# Design review: a nanobody against a Desulfobacterales histidine kinase

The target was a histidine kinase from Desulfobacterales.

Target sequence, possibly a single domain of the protein: MENIDDLKKRLEVLGDKIREVKKRLPAHSVKPHQLMSLFELEDEYDDVLLKIRKIKQGQQGGRTTTTT

Starting nanobody, numbered sequentially rather than by an antibody scheme: QVQLQESGGGLVQPGGSLRLSCAASGFTVGLVTMGWFRQAPGKEREFVAASNSRRGSANYADSVKGRFTISTDNAKNTVYLQMNSLNSGDTAVYYCAAVYTDDYGVTDPSEYDYWGQGTQVTVSS

This is the structural model for those sequences.
């Protein structure tokens, strides 16, 4: 089960990992495995953002109003 | 336990400057879209500025573009709004807001999850 609070906590963990990877990147001559690690983390971050957006859209679901 | 606390408001003469601060706790400002909104008496809350550090960009309302600058200090987990060339139309309560998204084009207040309590800015002679 994915609730919004757990997803936000996951984003904070991913953000910390992304920051640590970026700190270790050299100013030049970045190696391929360093880029792949960063891309995988950024991709997971974007996936979690999408999950949050979908949950919020479901919580904002439309109402049906009956008119006489 | 997310908290946003605005500060730096006050009374200023036309043409003056103020810098508002928004100290955040319970989340990292660099991971969300941060926004500034304002509400004048008798009006609805309106968009002022938003930024997202992952995207490295900011969005401004037309009425403040060129005069206001949003910025962040990730070490202090704080967002700023530098307001220059202030005029009477800028008098309002200013609110800091946040939402987990990478979209900095979010200008509707209903898109933001977290809000501060506001700080008053008054531009008058």

All structures and binding outcomes here were computed, and none was tested experimentally.

## 1. R54G+D102N

The R54G+D102N mutant was a poorer predicted binder than the starting nanobody, which remained the working design. In the binder's CDR2, R54 had formed salt bridges with target E42 and D46 and rested against target Y45, whereas glycine made no lasting contact. In CDR3, D102N removed a negative charge near target D46 and kept the packing against target L49.

The pose also shifted, and binder T28 and Y100 lost their hydrogen bonds to target E12. Losing the arginine probably outweighed any relief of repulsion, though the substitutions were not tested separately.

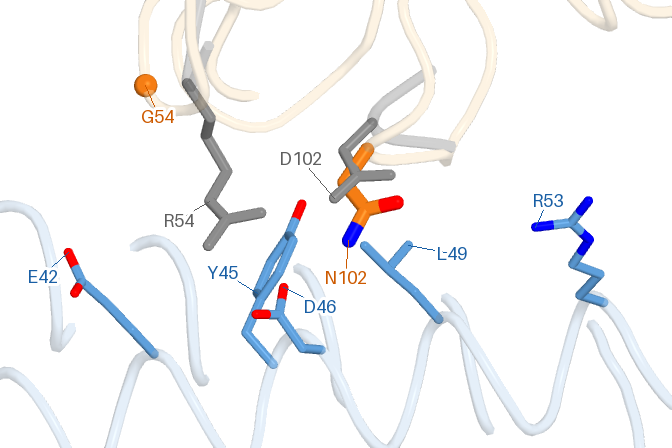
R54G+D102N near target E42, Y45, D46 and L49, with old side chains in gray, new ones in orange and target residues in blue. These views use one predicted model apiece and draw its polar contacts as dashes; some don't hold up in repeat predictions, and the text doesn't count them.

## 2. D102Y+D113T

With D102Y+D113T, computed binding went down sharply. Binder D113, in CDR3, had formed salt bridges with target K8 and K56, which neutral threonine cannot do, while tyrosine added bulk where D102 had met target L49. The mutant could not be placed reliably on the target, and either change may have been responsible.

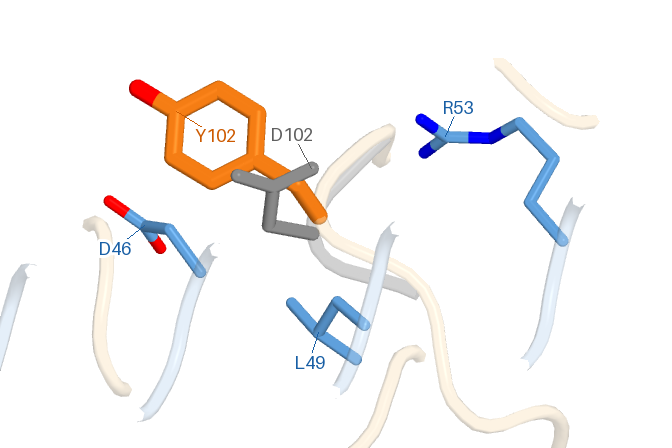
D102Y laid onto the working design's pose, beside target D46, L49 and R53.

## 3. Y114R

Y114R was expected to be a much weaker binder. The CDR3 tyrosine had hydrogen-bonded to target K8, and with arginine in its place no dependable binding mode emerged. Repulsion from the lysine was a plausible cause, as was the loss of the ring and its hydroxyl.

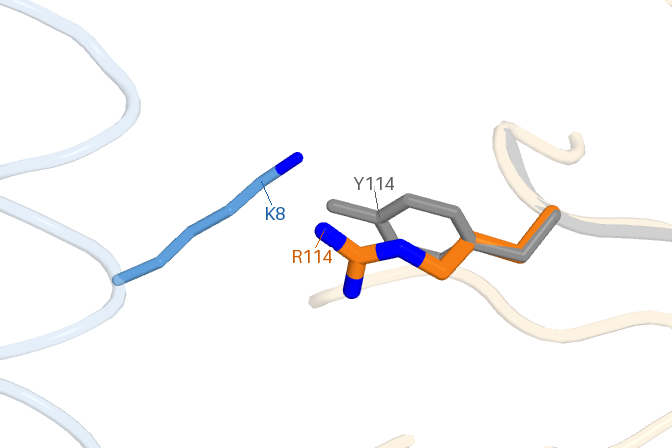
Y114R superimposed on the working design's pose, next to target K8.

## 4. T101G+D102T

T101G+D102T was predicted to bind far more weakly. Binder T101 had only grazed target L49, while D102 had packed against it, and the mutant's position on the target was uncertain. Glycine may have loosened CDR3, or the branched threonine at 102 may have altered the loop's shape.

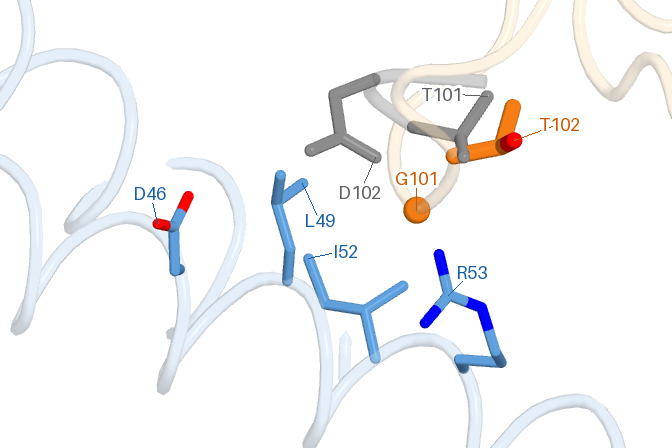
T101G+D102T overlaid on the working design's pose, with target D46, L49, I52 and R53.

## 5. E111Q

Computed binding went down with E111Q. This CDR3 glutamate had made only marginal contact with target K56, yet its neutral counterpart left the complex poorly defined. So faint a contact did not explain the loss, although longer-range attraction to the lysine might have mattered.

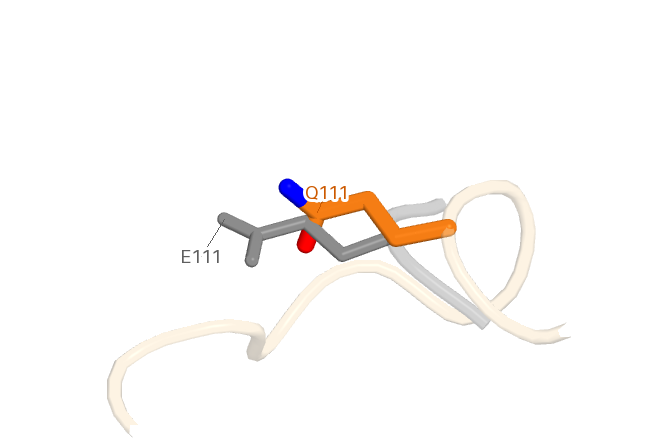
E111Q on the binder, with no target residue near enough to be drawn.

## 6. R54S+Y114L

R54S+Y114L made a much poorer predicted binder. Serine lacks the reach and charge that had paired binder R54 with target E42 and D46, and leucine lacks a hydroxyl to offer target K8. No trustworthy pose was obtained, consistent with CDR2 and CDR3 losing their polar contacts together.

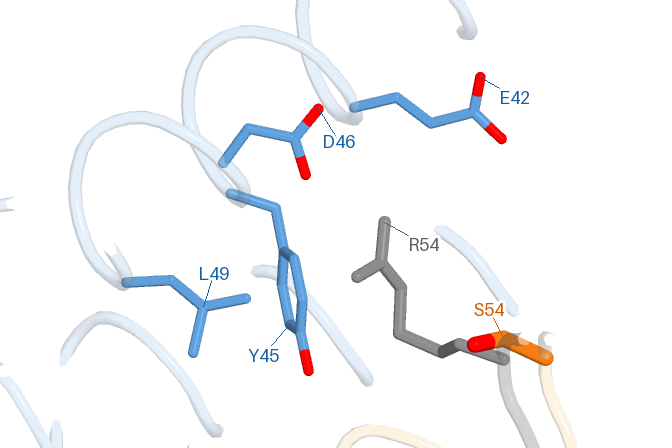
R54S with target E42, Y45, D46 and L49.

## 7. L31W+Y114W

The L31W+Y114W mutant was predicted to bind much more weakly. In CDR1, binder L31 had nestled against target E12, G15 and Y45, with a backbone hydrogen bond to Y45. A glycine in a helix leaves a shallow hollow, which may have suited leucine but been too small for tryptophan. Y114W also replaced the hydrogen-bond partner of target K8. The mutant's contacts could not be read with confidence, and neither substitution could be singled out.

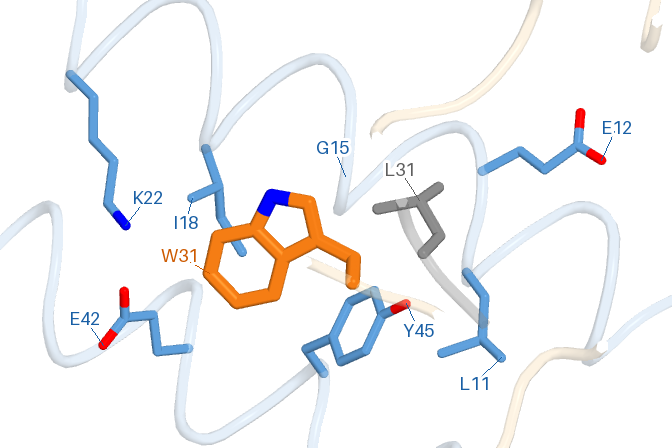
L31W among target residues including E12, G15, I18 and Y45.

## 8. G30S+A58T

With G30S+A58T, computed binding went up, and this mutant became the working design. Neither binder position, 30 in CDR1 or 58 in CDR2, held a consistent contact with the target before or after. The difference appeared in CDR3, where Y100 now packed against target E12 as well as hydrogen-bonding to it. An indirect effect on loop shape seemed plausible, since serine restricts the backbone more than glycine, but the gain belonged to the pair.

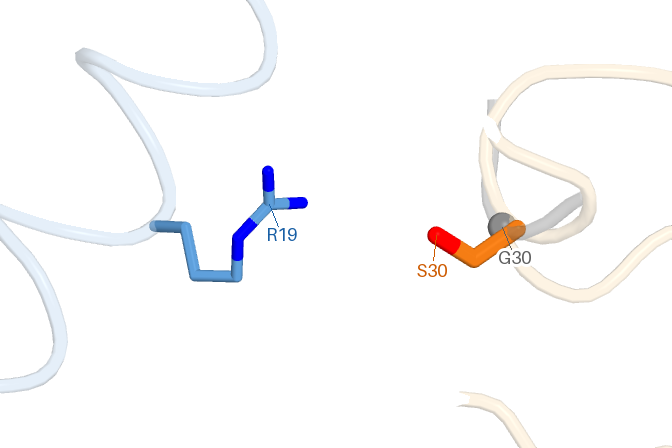
G30S shown with target R19.

## 9. L31Y+V32Q

L31Y+V32Q was a far poorer predicted binder than the new working design. Binder Y31 kept the packing and backbone hydrogen bond with target Y45, reached target I18 and hydrogen-bonded to target E42, but gave up leucine's packing against E12 and G15. Binder Q32 hydrogen-bonded to target Y45, where valine had made no regular contact, and binder R54 gained a hydrogen bond to the backbone of target E42.

The added bonds did not translate into better predicted binding. The fit over target G15 may have been worth more, particularly as polar groups must shed water to pair at an interface.

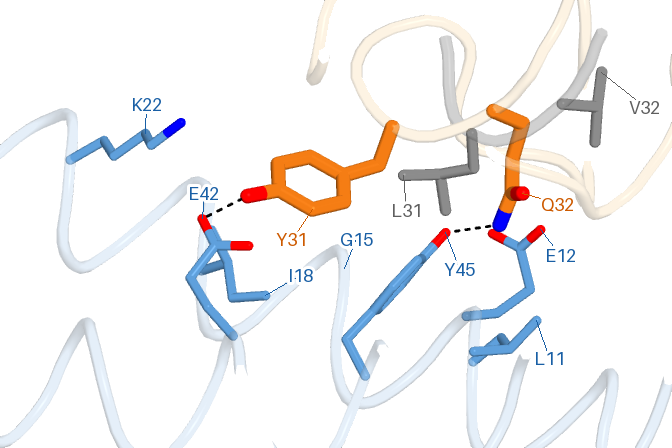
L31Y+V32Q with target E12, G15, I18, E42 and Y45.

## 10. V32T

V32T was predicted to bind more tightly and joined G30S+A58T in the working design. Neither valine nor threonine at this CDR1 position engaged the target steadily, so the contacts offered no explanation. Threonine keeps valine's size and branching while adding a hydroxyl, which may have suited the loop's local surroundings.

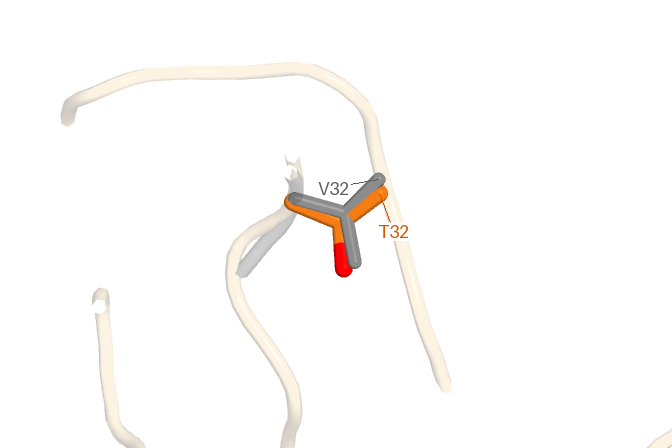
V32T on the binder, with no target residue within drawing range.

## 11. Y114P

Computed binding fell steeply with Y114P. In the working design, binder Y114 both hydrogen-bonded to target K8 and lay against it, whereas the proline mutant found no convincing placement. Proline can distort a backbone, but arginine had also done badly here, so loss of the tyrosine itself was the simplest shared explanation.

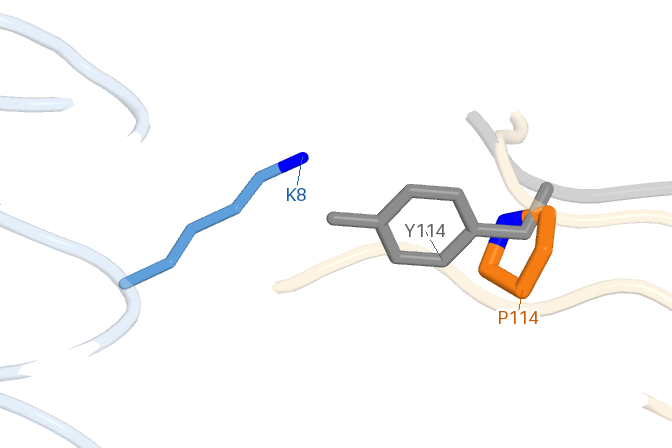
Y114P beside target K8.

## 12. L31Q+D102L

L31Q+D102L was expected to be a weaker binder. Binder Q31 retained leucine's contacts with target E12, G15 and Y45 and added a hydrogen bond to Y45. Binder L102 removed the like-charge pairing with target D46 and packed against target D46, L49, L50 and R53.

These contacts looked favorable and did not account for the decline. The pose shifted, however, so the new side chains may have been accommodated at some cost to the overall fit.

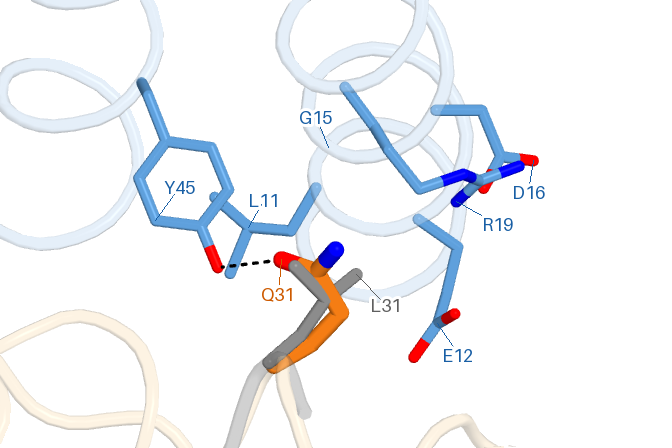
L31Q among target residues including E12, G15, R19 and Y45.

## 13. V99W+D102F

V99W+D102F gave a much poorer predicted binder. Binder V99 had just brushed target K56, and D102 had sat against target L49, close to D46. With large aromatic groups at both CDR3 positions, the arrangement of the complex became unreliable, perhaps through crowding within the loop or against the target helix.

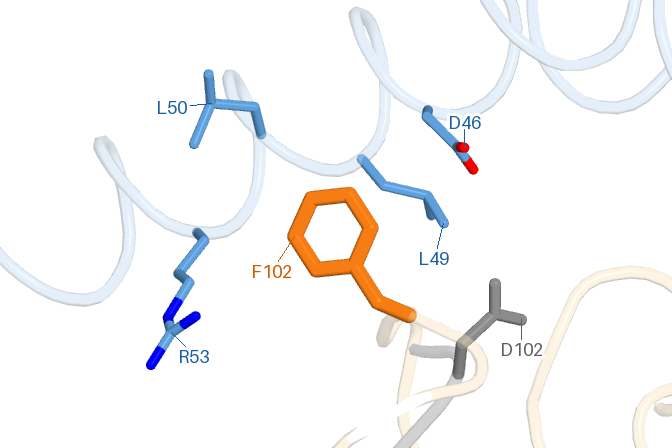
D102F with target D46, L49, L50 and R53.

## 14. T28I+Y100F

For T28I+Y100F, computed binding dropped a long way. Binder T28, in CDR1, had hydrogen-bonded to target E12 through both backbone and side chain. Binder Y100 had bonded to the same glutamate while packing against target K8, L11 and E12. Each substitution removed a hydroxyl, and the mutant had no well-defined pose. This suggested that hydrogen bonding around E12 mattered, without showing which donor mattered more.

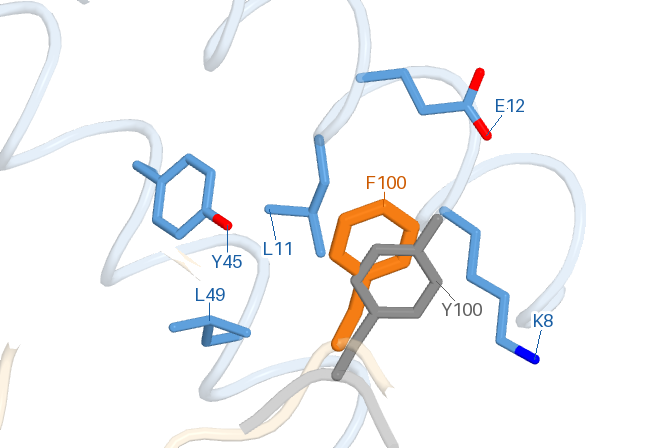
Y100F with target K8, L11, E12, Y45 and L49.

## 15. F27K

F27K was predicted to bind far more weakly. Binder F27 had scarcely touched target E12, so direct contact did not explain why the mutant could not be positioned with confidence. A phenylalanine here often packs into the nanobody and supports CDR1, and a lysine may have unsettled the loop that presented T28 and L31.

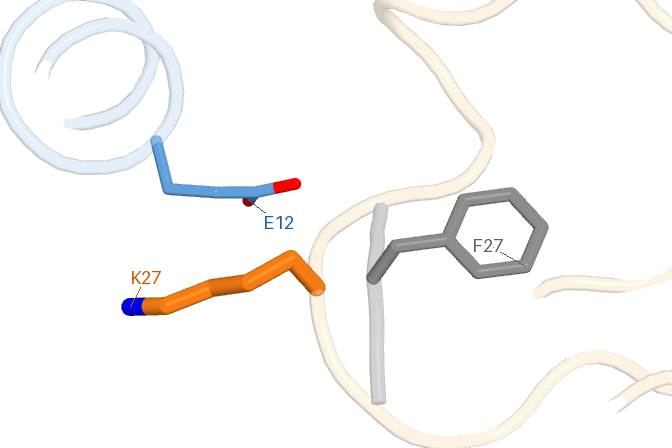
F27K laid onto the working design's pose, near target E12.

## 16. F27S+E111V

The F27S+E111V mutant was expected to be a much weaker binder. In the working design, binder F27 lay at the fringe of target E12, and binder E111 had a backbone hydrogen bond to target K56. The mutant's binding mode was unresolved. Single substitutions at each position had already lowered computed binding, so both the lost ring and the lost charge could have contributed.

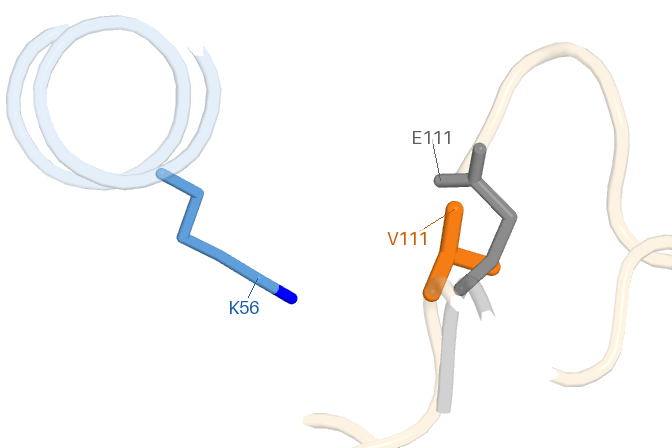
E111V superimposed on the working design's pose, near target K56.

## 17. V99P+D113N

Computed binding went far down with V99P+D113N. Asparagine kept the approximate shape of binder D113 but not the charge behind its salt bridges to target K8 and K56. Proline replaced a valine at the edge of target K56 and may have strained the base of CDR3. As with D102Y+D113T, no credible pose emerged, which pointed to the charge at 113, although neither mutant isolated it.

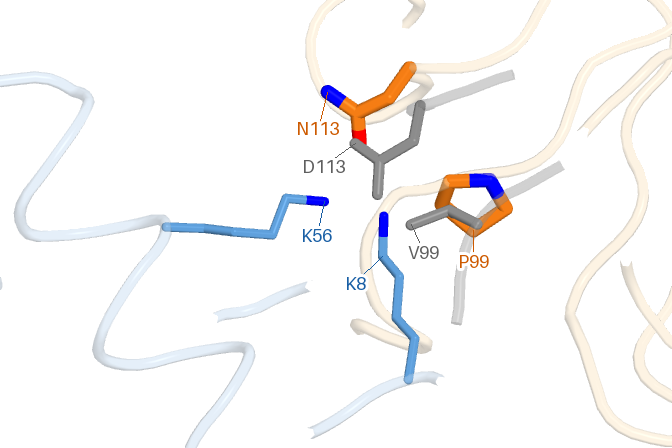
V99P+D113N overlaid on the working design's pose, with target K8 and K56.

## 18. R54Y+D102S

R54Y+D102S was a far poorer predicted binder. Binder Y54 still lay against target Y45, but the salt bridges to target E42 and D46 were gone. Binder S102 hardly reached target L49, and binder Y114 stopped packing against target K8. Packing at position 54 seemed a poor replacement for charge, though the reduced contact at 102 may have shared the blame.

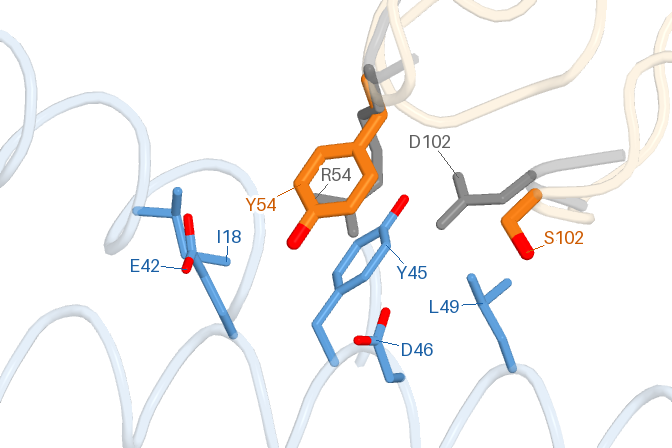
R54Y+D102S with target I18, E42, Y45, D46 and L49.

## 19. S57G+D108P

S57G+D108P was expected to be a stronger binder, and both substitutions were kept. Binder positions 57 in CDR2 and 108 in CDR3 made no persistent target contact in either form, leaving the gain unexplained by contacts. Glycine can ease a tight turn and proline can stiffen a loop, so either might have favored the bound shape.

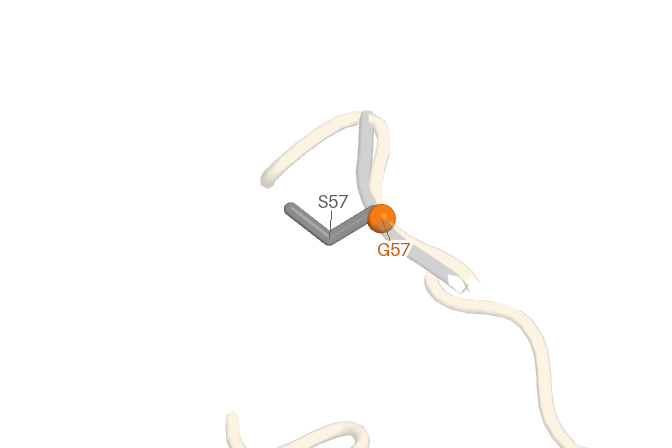
S57G on the binder, with no target residue close enough to appear.

## The final design and what the predictions favored

The best design overall carried G30S+V32T+S57G+A58T+D108P. It was predicted to bind far more tightly than the starting nanobody, with a confidently modelled interface.

Final sequence: QVQLQESGGGLVQPGGSLRLSCAASGFTVSLTTMGWFRQAPGKEREFVAASNSRRGGTNYADSVKGRFTISTDNAKNTVYLQMNSLNSGDTAVYYCAAVYTDDYGVTPPSEYDYWGQGTQVTVSS

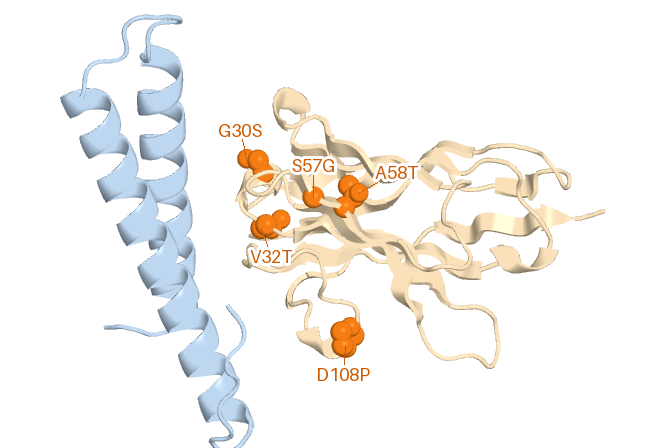
The final complex, with the target in pale blue, the binder in pale orange and side chains that differ from the start as orange spheres.

The predictions favored a binder that matched the charges on the target's helices, with a long, positive R54 for target E42 and D46 and a negative D113 for target K8 and K56. They also favored hydroxyl-bearing T28 and Y100 at target E12, a medium-sized hydrophobic L31 over target G15 and Y45, and tyrosine at 114 against target K8. Of these binder positions, only 114 was changed alone, so the other preferences were inferred from contacts and paired substitutions.

The changes to avoid, on these predictions, were neutralizing binder R54 or D113, removing those hydroxyls, putting an aromatic ring at 31, and treating F27 or E111 as dispensable because they made little contact. Binder D102 looked mismatched beside target D46, yet every mutant that replaced it lost computed binding. Each carried another substitution, so the best residue there remained an open question. All the predicted gains came from keeping the main contact residues and changing loop positions that did not steadily touch the target.